# Minibinder variants against a C-type lysozyme inhibitor domain-containing protein

A tryptophan sits in the strands that form this site on the target, a C-type lysozyme inhibitor domain-containing protein. Around it lie aliphatic side chains, lysines and a loop of small residues.

Target sequence: MKHAIVIIALIALTACNKQPVTNNYVCDNAPAKLDIISNKQAKLSFYDHDYILNHEVSASGSKYINQEVLFWSKGEQAMLIINGKKYQCSSN

Starting binder sequence: ESERVKKLKKKLIELVISTIKRMKKNGYSDEDIDDFIEFAEMQLSDAREYMDEEGEKLSDEELEEYKNAFSRDLDVVAKHWQ

Folding the sequences together gives this model.
């Protein structure tokens, strides 16, 4: 009991400072993964491609974007656009 | 509800209409326009809900920043929709 509490506390302390956040989605029946790298960048993995996306201020939801990709999430839903092709995503 | 929040809500609708007109002028397909309208209706619904809950607490500068972010969001989505 004492050792389990200590381990949980140590994990929580380190997680506060440097924890990467990974979000998993299904986009039109294909898995997608969004790894939050920093407050300014994320990596989207989709169909064996990785895209580095910039976080930009939005009026609603969370918007990650580069020249060819827009990933926009709100709640458990997200919209993914790659080179004009649209995908509907939901979080796992 | 204050006049400044009412004016903002009206301005957001005008921005959506203006964006749709530009998309039509720029040759977007009817299907893409219809998809954009669905997106924009969700954005307007979110904006109304946010303004109803928080709008009177925002400064004039914060309302302007919100309007600008909303406008940029419409433009960015339309651009990627091509």
């Amino acid at each position: 009991m004492k050792h389990a509490i200590v381990i949980i506390a140590l994990i929580a302390l380190t997680a506060c400072n440097k924890q990467p956040v990974t979000n998993n989605y299904v986009c039109d029946n294909a898995p997608a993964k969004l790894d939050i790298i920093s407050n300014k960048q994320a990596k989207l993995s989709f169909y064996d491609h990785d895209y580095i996306l910039n976080h930009e201020v939005s009026a609603s939801g969370s918007k990650y974007i580069n020249q060819e990709v827009l990933f926009w999430s709100k709640g458990e839903q997200a919209m993914l656009i790659i080179n004009g092709k649209k995908y509907q995503c939901s979080s796992n | 509800e204050s006049e400044r929040v009412k004016k903002l809500k009206k301005k957001l609708i005008e921005l959506v209409i203006s964006t749709i007109k530009r998309m039509k002028k720029n040759g977007y397909s009817d299907e893409d326009i219809d998809d954009f309208i669905e997106f924009a209706e969700m954005q307007l619904s979110d904006a109304r809900e946010y303004m109803d809950e928080e709008g009177e607490k925002l400064s004039d500068e914060e309302l302007e920043e919100y309007k600008n972010a909303f406008s940029r969001d419409l433009d960015v989505v339309a651009k990627h929709w091509q």

The 82-residue binder faces that tryptophan, Trp72, with helices 2 and 3. Each variant is compared with the parent sequence, meaning the best design so far. All structures, and the effects judged from them, are computed rather than measured.

1. Putting glutamate in place of Tyr66 and arginine in place of Phe70 in the binder should make binding much weaker. Both helix 3 rings rest against target Ala59 in the parent sequence. Arg70 keeps that contact, but Glu66 only grazes the alanine, and binder Ala69 loses it. The loop may prefer uncharged cover, though neither replacement can be blamed alone.

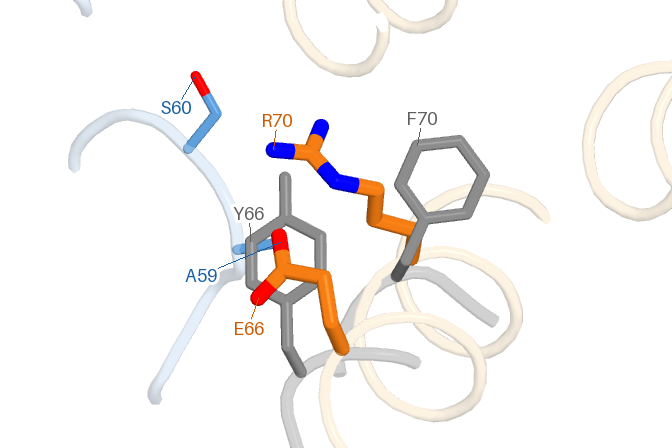
Binder Glu66 and Arg70 (orange) replace Tyr66 and Phe70 (gray) beside target Ala59 and Ser60 (blue). Only one of the repeated predictions is pictured each time, with dashes for its possible hydrogen bonds; the text follows the consensus of the predictions, so the two can differ.

2. The short version for arginine in place of binder Tyr66: worse predicted binding. The arginine hydrogen-bonds to the backbone of target Ala59, where the tyrosine offers packing. A bond from a flexible side chain apparently does not repay the loss of the ring.

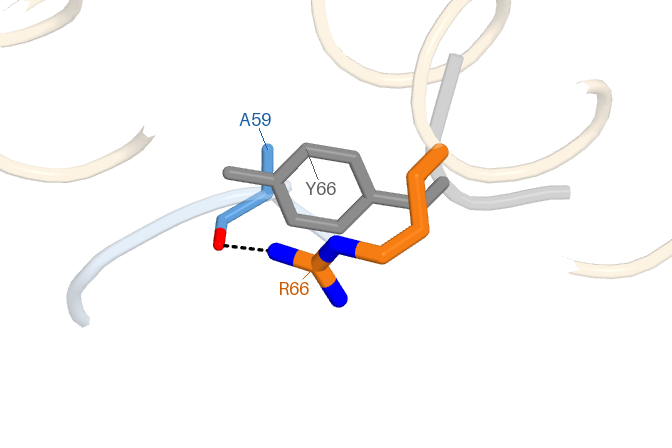
Arginine replaces binder Tyr66 near target Ala59.

3. The binder with serine in place of Asp73 and glycine in place of Val76 is predicted to fall far short of the parent sequence. From helix 3, Asp73 touches target Ser58 and Trp72, hydrogen-bonds to the Ala59 backbone and pairs with Lys63, while Val76 meets target Ile65. The variant cannot be placed reliably, so its contacts are unknown. Lost charge, lost packing and glycine's tendency to loosen helices could all contribute.

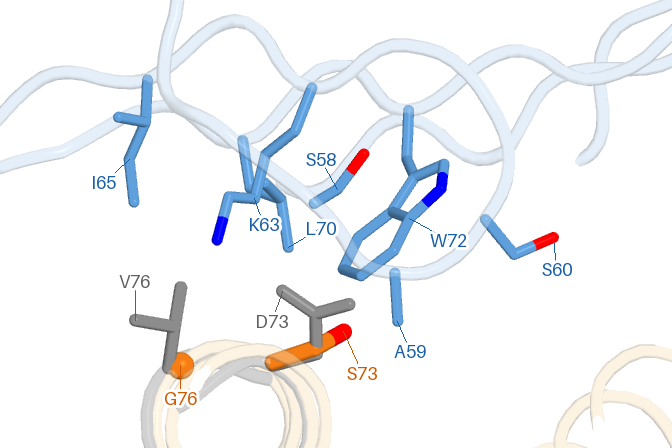
The variant with Ser73 and Gly76 is overlaid on the parent's pose, near target Ala59, Lys63, Ile65 and Trp72.

4. Isoleucine in place of binder Tyr66, with arginine in place of Asp73: probably a much worse binder, by prediction. The binder docks differently, and Ile66 has no lasting contact. Arg73 pairs with target Glu56 and lies against Ile65 and Lys63. Putting a positive charge beside that lysine, formerly the aspartate's partner, may drive the shift.

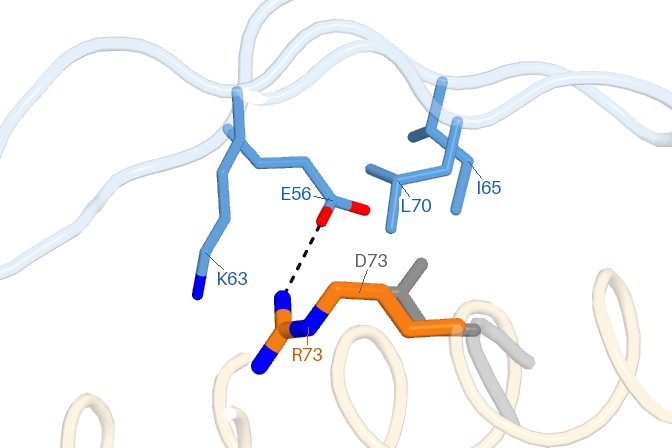
Arginine replaces binder Asp73 near target Glu56, Lys63 and Ile65, with the parent overlaid on the new pose.

5. Giving the binder glutamine in place of Phe39 and tryptophan in place of Asp73 is expected to weaken binding greatly. Phe39, on helix 2, covers target Trp72 and Met79, whereas Gln39 only brushes Met79 and Lys86. In an altered pose, Trp73 lies on target Ile65 and Leu70. This nonpolar contact seems a poor exchange for the phenyl ring and the aspartate's polar bonds.

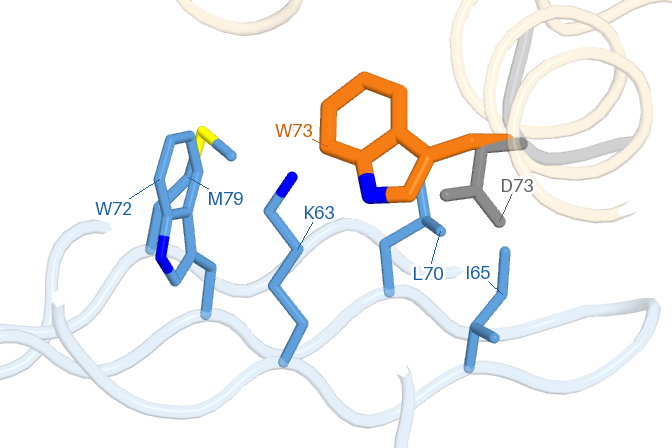
Tryptophan replaces binder Asp73 near target Ile65, Leu70 and Trp72, with the parent overlaid on the new pose.

6. In short, asparagine in place of binder Phe39 and threonine in place of Asp46 give much worse predicted binding. Asp46, also on helix 2, hydrogen-bonds to target Ser60 and forms a salt bridge with Lys74. Thr46 hardly reaches either, and Asn39 scarcely meets target Met79. Binder Gln43 settles against Trp72, apparently without making up for the combined loss.

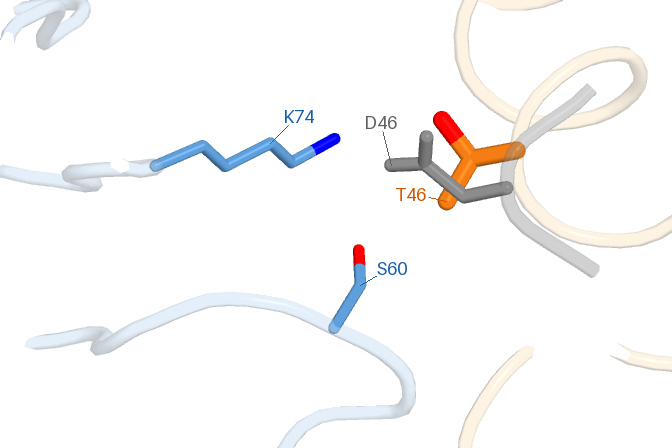
Threonine replaces binder Asp46 beside target Ser60 and Lys74.

7. The binder with aspartate in place of Val76 is predicted to outbind the parent sequence. Asp76 keeps the contact with target Ile65 and adds a salt bridge to Lys63, which plausibly outweighs repulsion from nearby Glu56. Elsewhere, binder Gln43 and His80 gain hydrogen bonds to target Lys74 and Gly84 respectively, while binder Asp46 loses its bond to Ser60. Asp76 is carried forward.

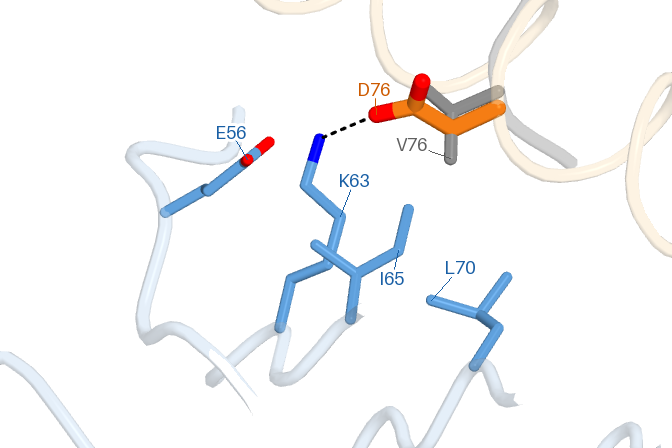
Aspartate replaces binder Val76 among target Glu56, Lys63, Ile65 and Leu70.

8. Phenylalanine in place of binder Asp76: expected to be a much worse binder. The replacement removes a charged partner of target Lys63, and no dependable pose emerges. Since the uncharged valine does allow a pose, the ring's bulk may be an additional problem.

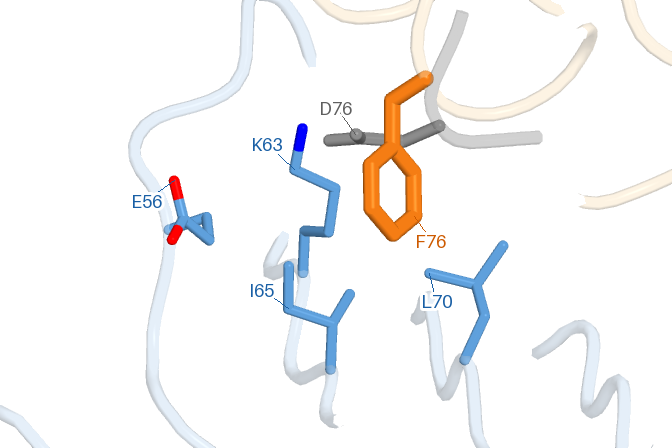
Phenylalanine replaces binder Asp76, shown with target Glu56, Lys63, Ile65 and Leu70.

9. Putting aspartate in place of Met42 and glutamate in place of Gln43 in the binder should tighten modelled binding. On helix 2, Glu43 turns a hydrogen bond with target Lys74 into a salt bridge, while binder Asp46 loses its own bridge to that lysine. Position 42 has no stable contact before or after. Extra negative charge near Lys74 may explain the gain, and both replacements join the parent sequence.

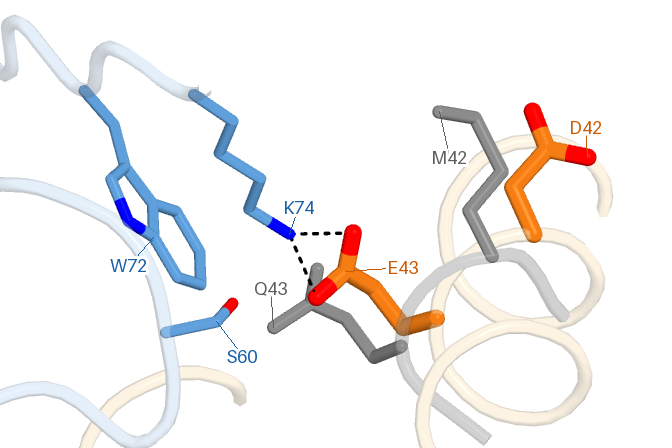
Asp42 and Glu43 replace binder Met42 and Gln43, shown with target Ser60, Trp72 and Lys74.

10. The short version for glutamate in place of binder Asp35 and tryptophan in place of His80: much worse predicted binding. Glu35 keeps the salt bridge to target Lys86 but not the packing. His80, late in helix 3, nestles among target Ile65, Val69, Leu70 and Ile81 and bonds to the backbones of Asn66 and Gly84. Trp80 loses those bonds and lies on Gln67, Glu68 and Ile81, suggesting that it is too large for the histidine's niche.

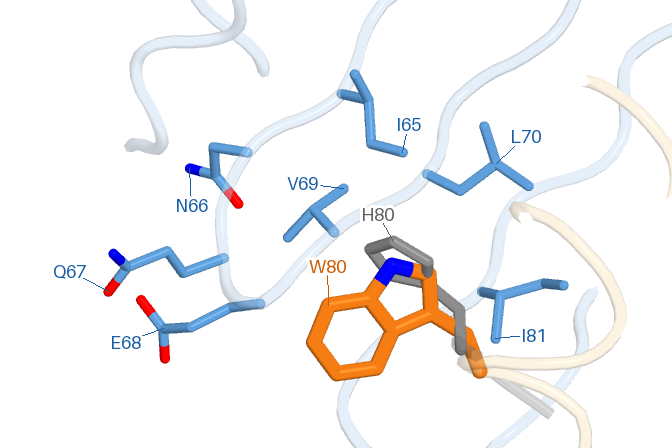
Tryptophan replaces binder His80 beside target Ile65 through Leu70 and Ile81.

11. The binder with histidine in place of Glu43 and leucine in place of Trp81 is predicted to outperform the parent sequence. His43 trades the bridge to target Lys74 for packing against Ser60 and Trp72. Leu81 keeps target Ile81 but gives up Met79 and Lys86. Binder Asp42 now pairs with Lys74, Glu38 takes over from Asp32 at Lys86, and Asp46 regains its bond to Ser60. The benefit may lie in this wider rearrangement, and both replacements are kept.

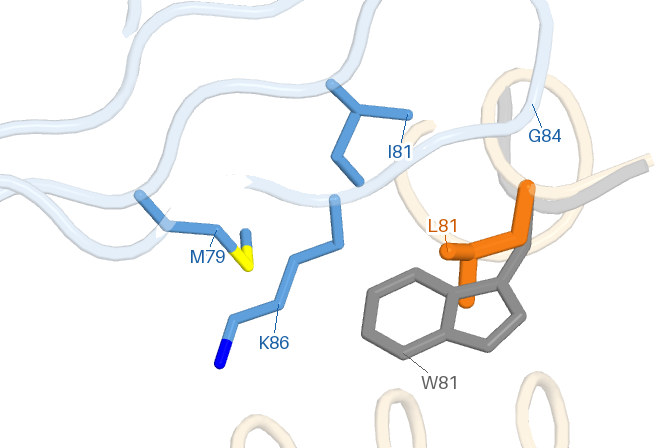
Leucine replaces binder Trp81 near target Met79, Ile81 and Lys86.

12. Aspartate in place of binder Glu38, with tyrosine in place of Ala69: probably a neutral change in computed binding. The shorter Asp38 loses the salt bridge to target Lys86. Tyr69 reaches target Val57, whereas the alanine only skims Ala59. Gain and loss may cancel, and the parent sequence stands.

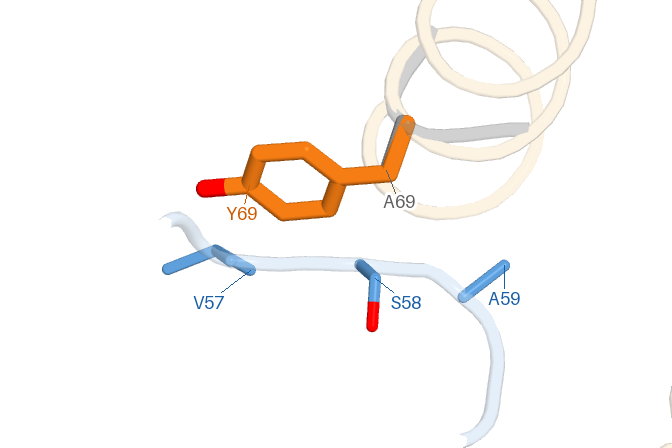
Tyrosine replaces binder Ala69 beside target Val57, Ser58 and Ala59.

13. Giving the binder glutamate in place of Asp35 and methionine in place of Val77 should leave predicted binding about the same. Met77 covers target Leu70, Trp72 and Met79 from helix 3, as valine does. Glu35 touches Met79 as well as Lys86, while binder Phe39 loses Met79. The nonpolar patch seems similarly covered either way, and neither replacement is kept.

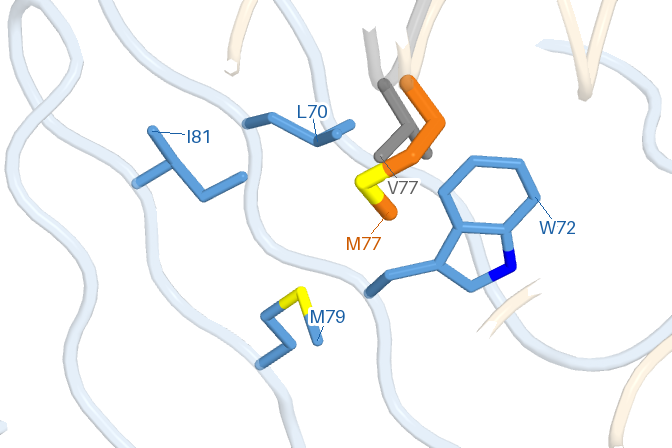
Methionine replaces binder Val77 over target Leu70, Trp72 and Met79.

14. In short, methionine in place of binder Phe70 and tyrosine in place of Val77 bring little predicted change. Met70 still rests on target Ala59, so a ring seems optional there. Tyr77 leaves target Leu70 and Trp72, keeps Met79, and adds Ile81 and a hydrogen bond to Lys86. Binder Asp35 and Glu38 lose contacts with that lysine, perhaps offsetting the gain. The parent sequence is retained.

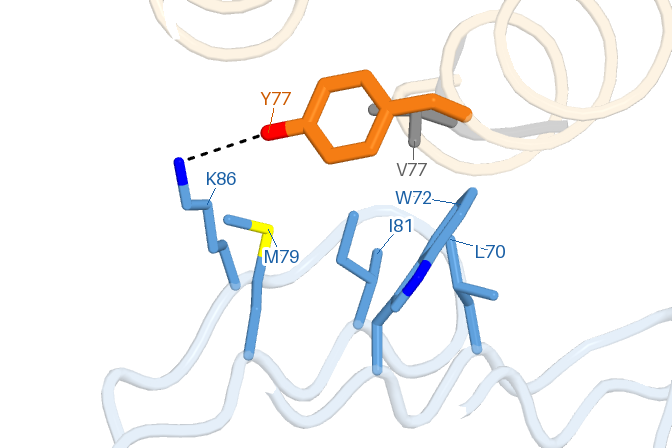
Tyrosine replaces binder Val77 among target Leu70, Trp72, Met79, Ile81 and Lys86.

15. The binder with tyrosine in place of Phe39 and arginine in place of Asp42 is expected to roughly match the parent sequence. Tyr39 preserves the aromatic contact with target Trp72 and Met79. Arg42 gives up the bridge to target Lys74 and leans on Trp72, which binder Asp73 and Val77 no longer cover. That bridge appears dispensable in this setting. Neither replacement is carried forward.

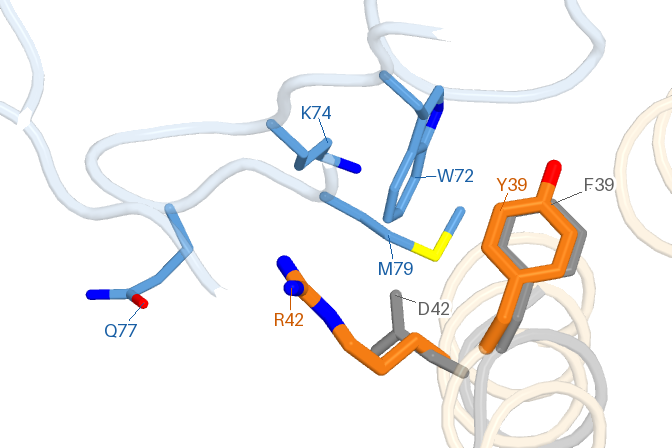
Tyr39 and Arg42 replace binder Phe39 and Asp42 near target Trp72, Lys74 and Met79.

16. Valine in place of binder Asp73: a much worse binder, by prediction. Val73 touches only target Ser58, losing the Lys63 salt bridge, the Ala59 backbone bond and the Trp72 contact. Binder His43 and Val77 also come away from Trp72. This lone replacement isolates the aspartate's importance, which probably comes from its ability to accept a backbone hydrogen bond while pairing with the lysine.

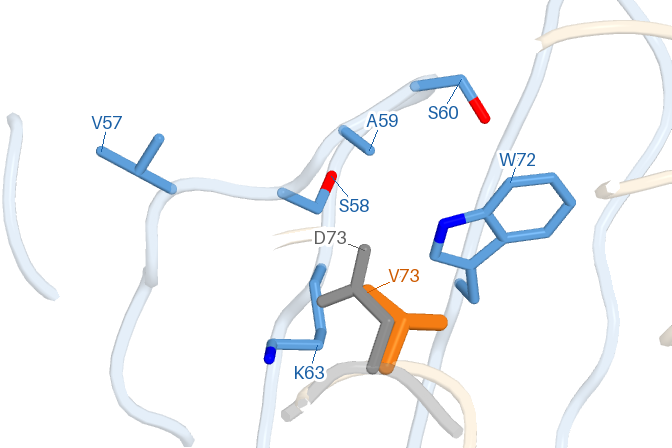
Valine replaces binder Asp73 near target Ser58, Ala59, Lys63 and Trp72.

The best design overall is variant 11, which carries Asp42, His43, Asp76 and Leu81. It is predicted to bind far better than the start, with a confidently modelled interface.

Final binder sequence: ESERVKKLKKKLIELVISTIKRMKKNGYSDEDIDDFIEFAEDHLSDAREYMDEEGEKLSDEELEEYKNAFSRDLDDVAKHLQ

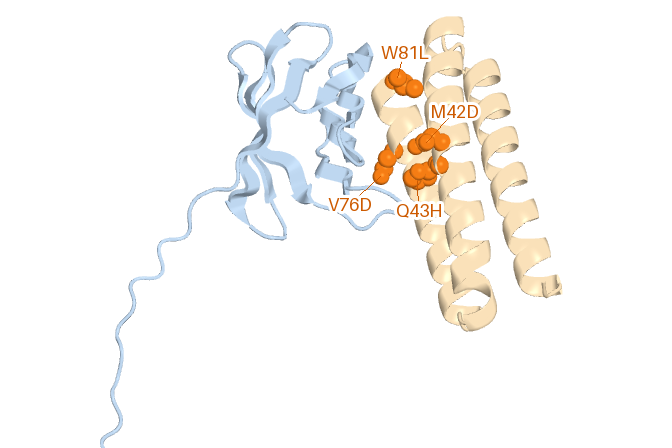
The final complex shows the target in pale blue and the binder in pale orange, with side chains that differ from the start as orange spheres.

The predictions favor a binder that covers the target's Leu70, Trp72, Met79 and Ile81 patch and offers acids to the surrounding lysines. On helix 3, that means Asp73 for target Lys63 and the Ala59 backbone, Asp76 as a second partner for Lys63, and His80 in the niche beside target Val69. Binder positions 77 and 81 supply nonpolar cover, with valine, methionine or tyrosine tolerated at 77 and leucine sufficient at 81. Binder Tyr66 and a nonpolar residue at 70 suit target Ala59.

On helix 2, the predictions favor an aromatic ring at 39, His43 against target Trp72, Asp46 toward target Ser60 and Lys74, and an acid near target Lys86, though these preferences rest on paired replacements. They disfavor replacing binder Asp73, a charge at 66 or a bulky ring at 76. With less certainty about the individual cause, they also argue against glycine at 76, a small amide at 39 and tryptophan at 80.